The binder covers a patch of strands and loops on the bacterial ribosome maturation factor RimM, where nonpolar side chains lie among acidic ones.

Target sequence: MADRSPAAKSEASTEEVPLGHVVGIFGVTGEVRLHLYNRESDLLRVSRLVSLTSPQGERREAKVIARSGAGGRVLCRIDGVTDRDAAAALRDWKIAIHPSQLPPPPPGEYYHRDLIGLAVTTASGQALGRVTEIQDAGEVDVWVVHDGVEERFIPAIAAYVLNVDVPAGQVTVADRCASTS

The starting design is a 75-residue helical minibinder: MMTFREYMRKQFELARKVKEDRSIKREAAREVYDLLKESADSFSAGQLENAMELFIIAFGAMGMSKEEIFELLRQ

Structure prediction before any mutation:
Amino acid sequence: MADRSPAAKSEASTEEVPLGHVVGIFGVTGEVRLHLYNRESDLLRVSRLVSLTSPQGERREAKVIARSGAGGRVLCRIDGVTDRDAAAALRDWKIAIHPSQLPPPPPGEYYHRDLIGLAVTTASGQALGRVTEIQDAGEVDVWVVHDGVEERFIPAIAAYVLNVDVPAGQVTVADRCASTS
Amino acid sequence: MMTFREYMRKQFELARKVKEDRSIKREAAREVYDLLKESADSFSAGQLENAMELFIIAFGAMGMSKEEIFELLRQ
């Protein structure tokens, strides 16, 4: 499960999260078929406000809702798109969502983009730098923390990550993390 | 000659492969350890500690017992 391959680039501080694009029409009442970059995503199973961008850069916002179709298709209804011609006009349009429209993560879980940039300090108060990257090590995520000079690799498990405060921009880690460089 | 960053990314790659196919866990763990031994003279003591700690944590989470991990470390 990786949602970072076509996802936000280095300019993501103002950027929407790419979700996929329109690949064709379905039926005569305005549904479209979507290709989603994250095939396991259920984000659009409820109605959500998204942005749609044409290959030429024309943008519009609309509420959309998707469902599963036969053969693993992702079928999407778009507000204001009620016939085949309107749906066909959206072929190849890209679909993205502003981060503010994402659901809050369950308690104790975090979106990776919200962890990037957090200031990391040990329980005793030693500053270790900021989270620059999240690496997937199988059943364990690993946070890369860089202080401008060196990297440290911190496993994202309770013994090491003691508190995460995204609104405050801070993470508290165990003191042993200071000795790993 | 691997840099520390390249080695750690390889360690994580192998852990991901074990997540997808647990039958290869001992083979992957041996490869991780062999690569660390080949690179050990190039890494600082802190880097070696970080690499070993992540190896034990990541492969332990994949179901490799403490005894299995320690047996590899003795070779």

All structures and binding effects here are computed predictions, with nothing measured in the lab. Each step mutates the binder and is compared with the working design, the best so far.

Step 1. Once F4P/A58R is made, the predicted interaction is severely undermined. In helix 1, proline gives up F4's contact with target F153. In helix 3, A58 only grazes target A137 and V140, while arginine hydrogen-bonds to Q135 and meets V142. Binder F12 also loses target V142 and F153. Proline may disturb the helix, or arginine may crowd F12.

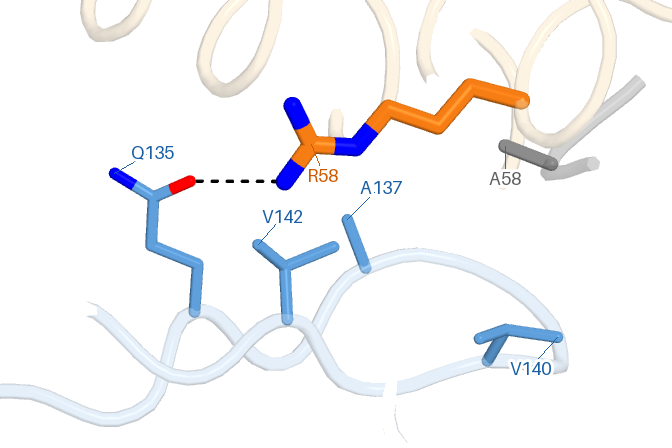
A58R near target Q135, A137, V140 and V142, with the old side chain gray, the new one orange and target residues blue. Dashes in these pictures mark polar contacts in a single prediction; the discussion ignores those that don't recur across predictions.

Step 2. R9L/E49R is expected to strengthen the complex. Leucine in helix 1 trades R9's salt bridge to target E133 for packing against Q135, and binder R5 takes over the bridge. In helix 3, arginine rests against target S179, which E49 hardly reaches. Added packing with the charge pair preserved may explain the gain. Both mutations enter the working design.

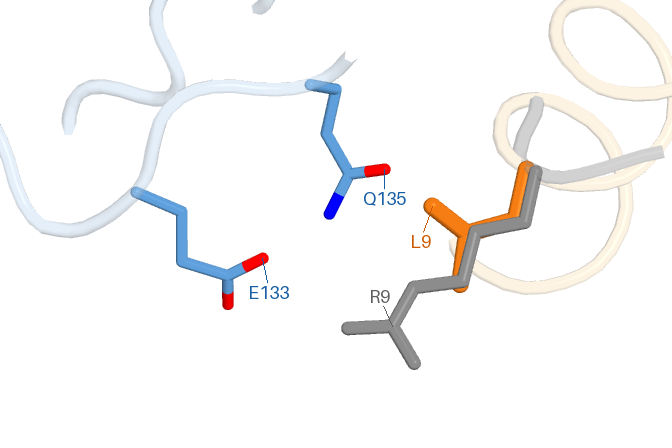
R9L beside target E133 and Q135.

Step 3. Introducing M8L keeps predicted affinity about level. Both helix 1 side chains lie against target F153, although binder N50 stops packing there. Either flexible or branched aliphatic bulk seems to suit the ring. M8 stays.

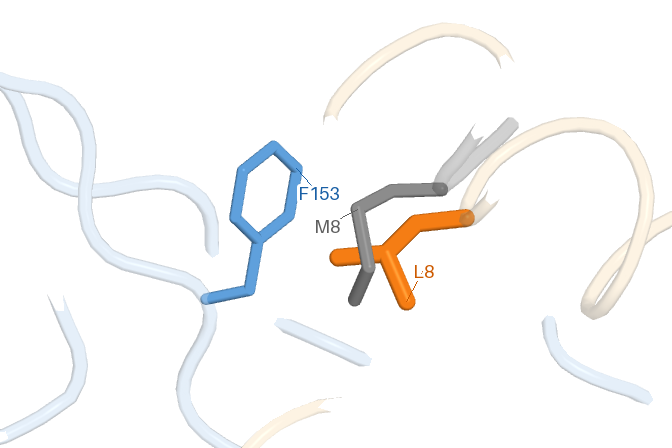
M8L beside target F153.

Step 4. With F12T/N50M, predicted affinity decreases. In helix 1, F12 spans target Q135, A137, V142 and F153, and threonine falls short of F153. In helix 3, methionine touches target R152 and F153, but its side chain cannot reproduce N50's hydrogen bond to the F153 backbone. New hydrogen bonds from binder S44 and G46 to the target's tail apparently fail to compensate, and the pair is dropped.

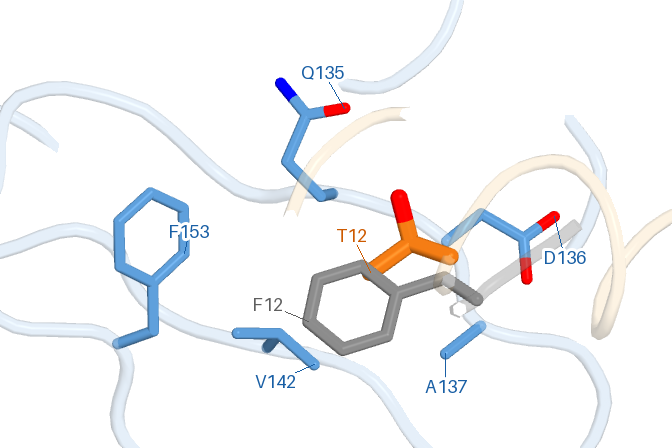
F12T among target Q135, D136, A137, V142 and F153.

Step 5. Once F12Y is made, the modelled interaction weakens sharply. Tyrosine meets the same target residues as phenylalanine, so the contacts don't explain it. Perhaps the added hydroxyl is cramped, or buried without a partner.

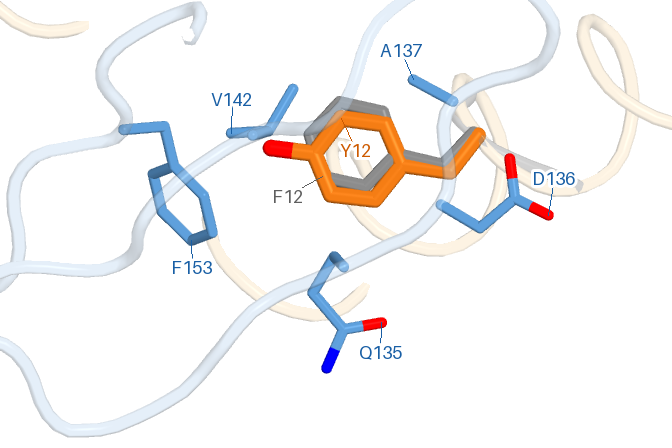
F12Y among target Q135, D136, A137, V142 and F153.

Step 6. T3S/F12P is expected to weaken the complex greatly. The variant cannot be placed reliably on the target. Binder T3 is a loop residue with no lasting contact, so I suspect the proline, which removes a backbone hydrogen-bond donor in the middle of helix 1.

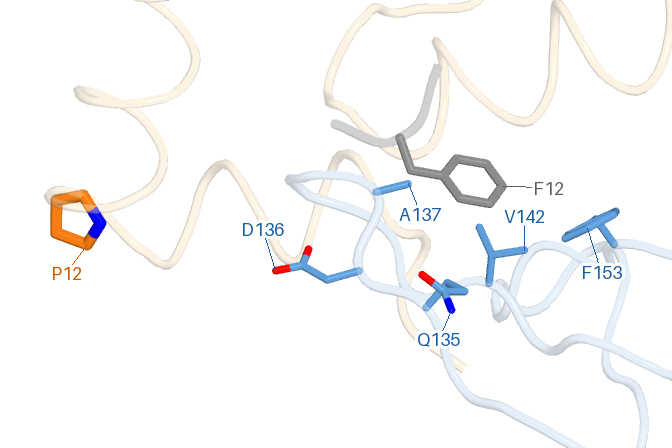
F12P laid onto the earlier design's pose, with target Q135, D136, A137, V142 and F153.

Step 7. Introducing R22K/M62E leaves predicted affinity roughly unchanged. Lysine keeps the salt bridge from the binder's loop to target E139, so either cation seems to serve. Glutamate in helix 3 loses M62's contact with E139, as like charges might, and binder I57 parts from target I157. Neither mutation is kept.

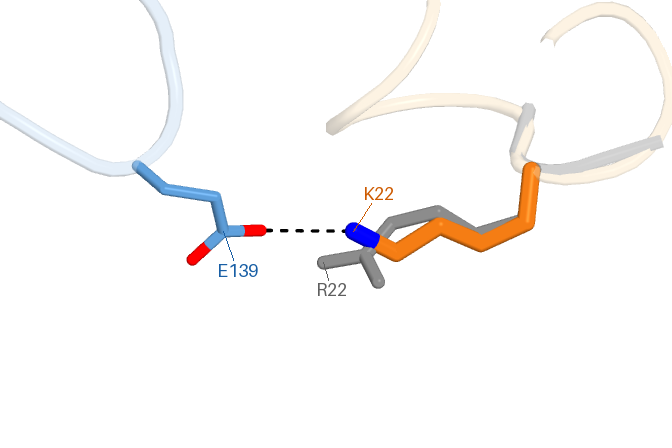
R22K beside target E139.

Step 8. With I57V/K66E, computed affinity about matches the working design. Valine in helix 3 still reaches isoleucine's partners, target V140, P155, I157 and Y160. Binder position 66, in helix 4, stays off the interface with either charge. The pair is left behind.

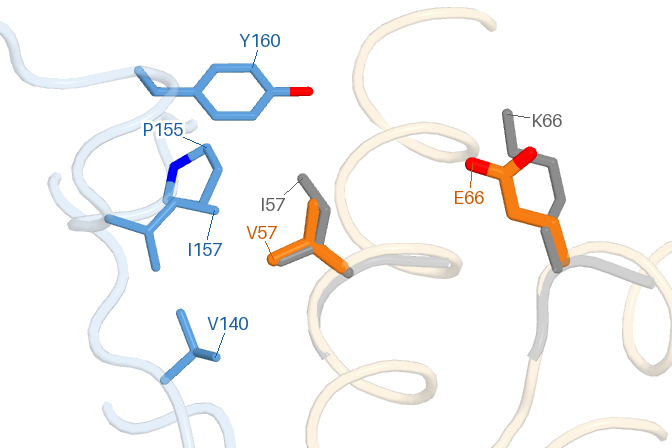
I57V/K66E, shown with target V140, P155, I157 and Y160.

Step 9. Once R49L is made, the predicted interaction is essentially preserved. Leucine only brushes target S179, so arginine's closer contact and positive charge both look dispensable. That hints that step 2 owes more to R9L, or to losing the glutamate, though neither is tested alone. R49 stays.

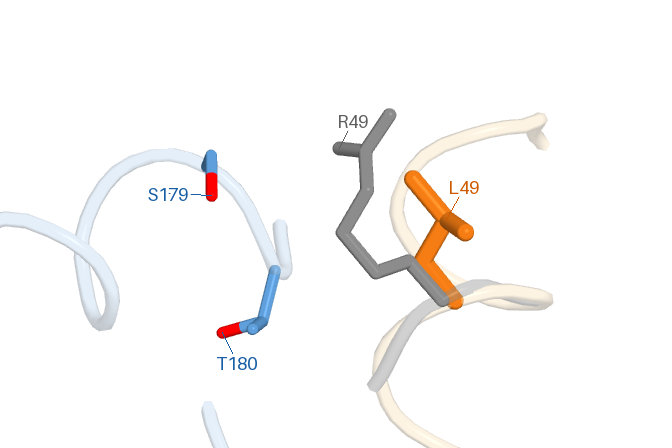
R49L near target S179 and T180.

Step 10. R16K/K19R is expected to leave the complex much as it is. Both sit late in helix 1. K16 still touches target D136 but loses R16's hydrogen bond to its backbone. R19 keeps K19's hydrogen bond to the target G138 backbone and adds a salt bridge to D136. Loss and gain may cancel, and the swap is not adopted.

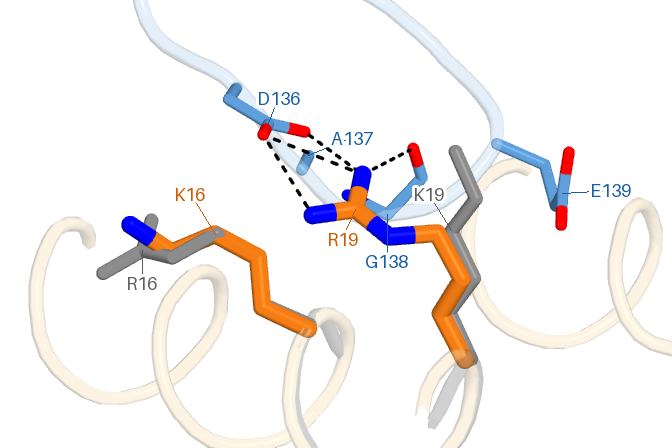
R16K/K19R along target D136, A137, G138 and E139.

Step 11. Introducing F12P/M52E lowers predicted affinity drastically. Again, no dependable binding geometry emerges. Binder M52, in helix 3, has no persistent target contact to lose. The mutation shared with step 6 is F12P, which strengthens the case against proline here.

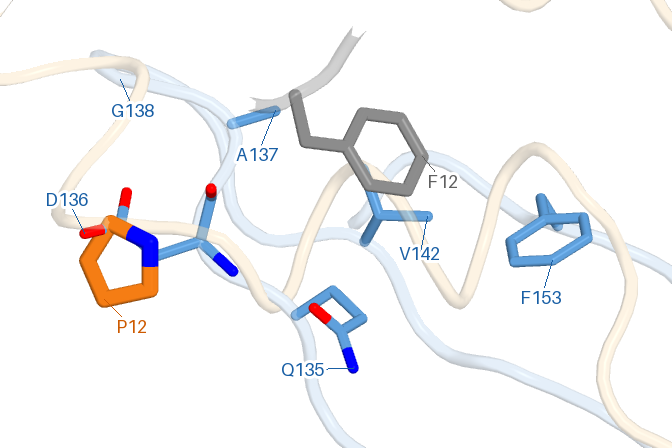
F12P overlaid on the earlier design's pose, with target Q135, D136, A137, G138, V142 and F153.

Step 12. With I57V alone, modelled affinity stays about the same. Target V140, P155, I157 and Y160 all remain in contact, as in step 8. This largely hydrophobic cluster apparently accepts one less carbon, but I57 is retained.

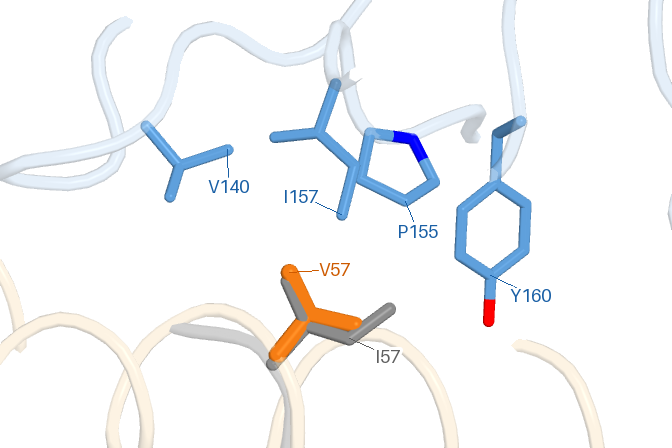
I57V against target V140, P155, I157 and Y160.

Step 13. Once A58I is made, the predicted interaction holds about steady. Isoleucine turns a glancing contact with target A137 into real packing, while binder I57 loses target V140, possibly an even trade. Some extra nonpolar bulk evidently fits here, but A58 stays.

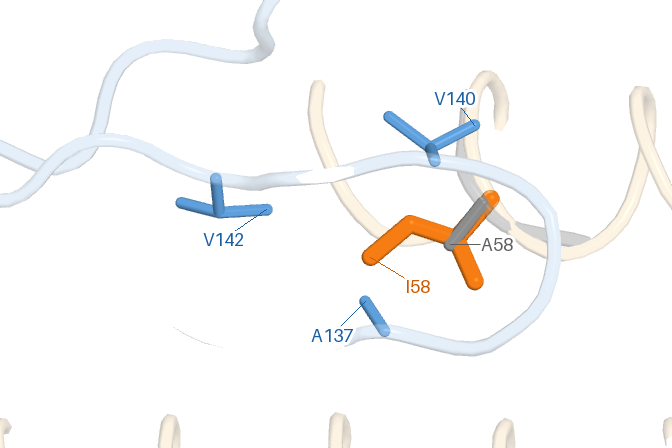
A58I near target A137, V140 and V142.

Step 14. F12T alone is expected to leave the complex about unchanged. Threonine keeps target Q135 and A137 while losing V142 and F153, so the aromatic ring appears dispensable. The decline in step 4 therefore points to N50M or the combination. F12 remains in the working design.

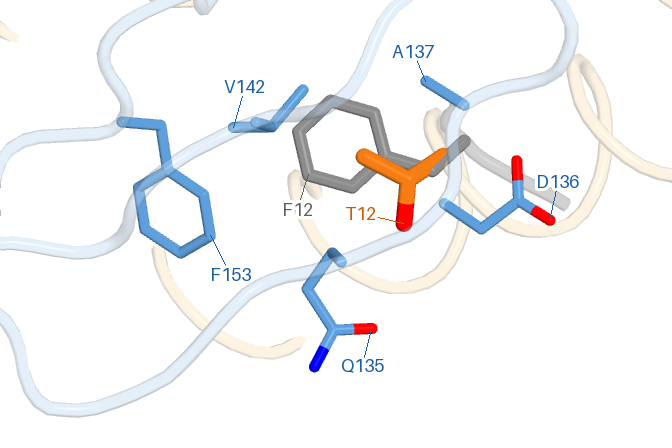
F12T with target Q135, D136, A137, V142 and F153.

Step 15. Introducing Y33A raises predicted affinity. Neither tyrosine nor alanine at this helix 2 position makes a sustained target contact, though binder A61 now touches target E139. The effect looks indirect, perhaps a resettling of the helices, and the contacts leave the cause open. Y33A is kept.

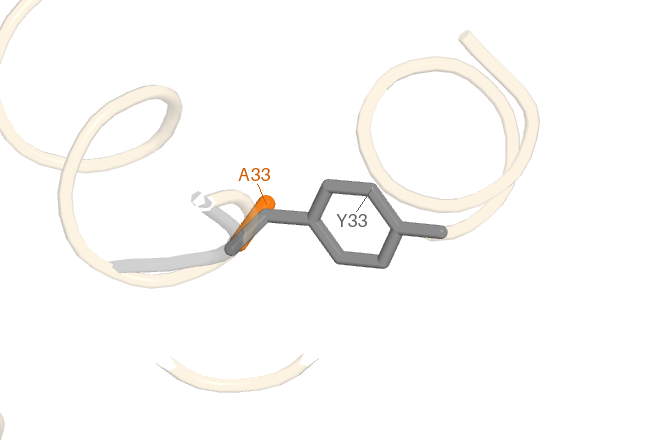
Y33A, with no target residue close enough to draw.

The best design overall is R9L/Y33A/E49R, which has a confidently modelled interface and is predicted to bind better than the start: MMTFREYMLKQFELARKVKEDRSIKREAAREVADLLKESADSFSAGQLRNAMELFIIAFGAMGMSKEEIFELLRQ

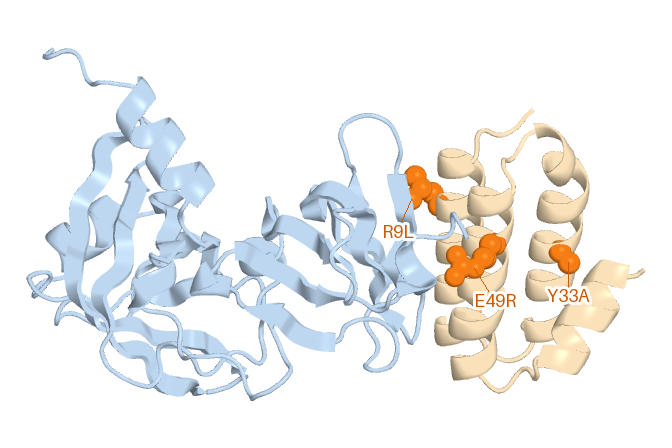
The whole final complex, with the target pale blue, the binder pale orange and side chains that differ from the start as orange spheres.

For this target, the predictions favor nonpolar faces on binder helices 1 and 3. F4 and M8 cover target F153, L9 and F12 meet Q135, and L54 and I57 cover the region around P155. Smaller side chains are tolerated in places, including threonine at 12 and valine at 57, as is leucine at 8.

Around that core, the favored designs set basic residues at binder positions 5, 16, 19 and 22 against target E133, E151, D136 and E139. They also keep hydrogen bonds from binder N50 to the target F153 backbone and from binder E53 to target Y160. Position 49 accepts arginine or leucine, and alanine is preferred to tyrosine at 33, away from the interface.

The predictions argue against tyrosine or proline at binder position 12, and against the pairs F4P/A58R and F12T/N50M.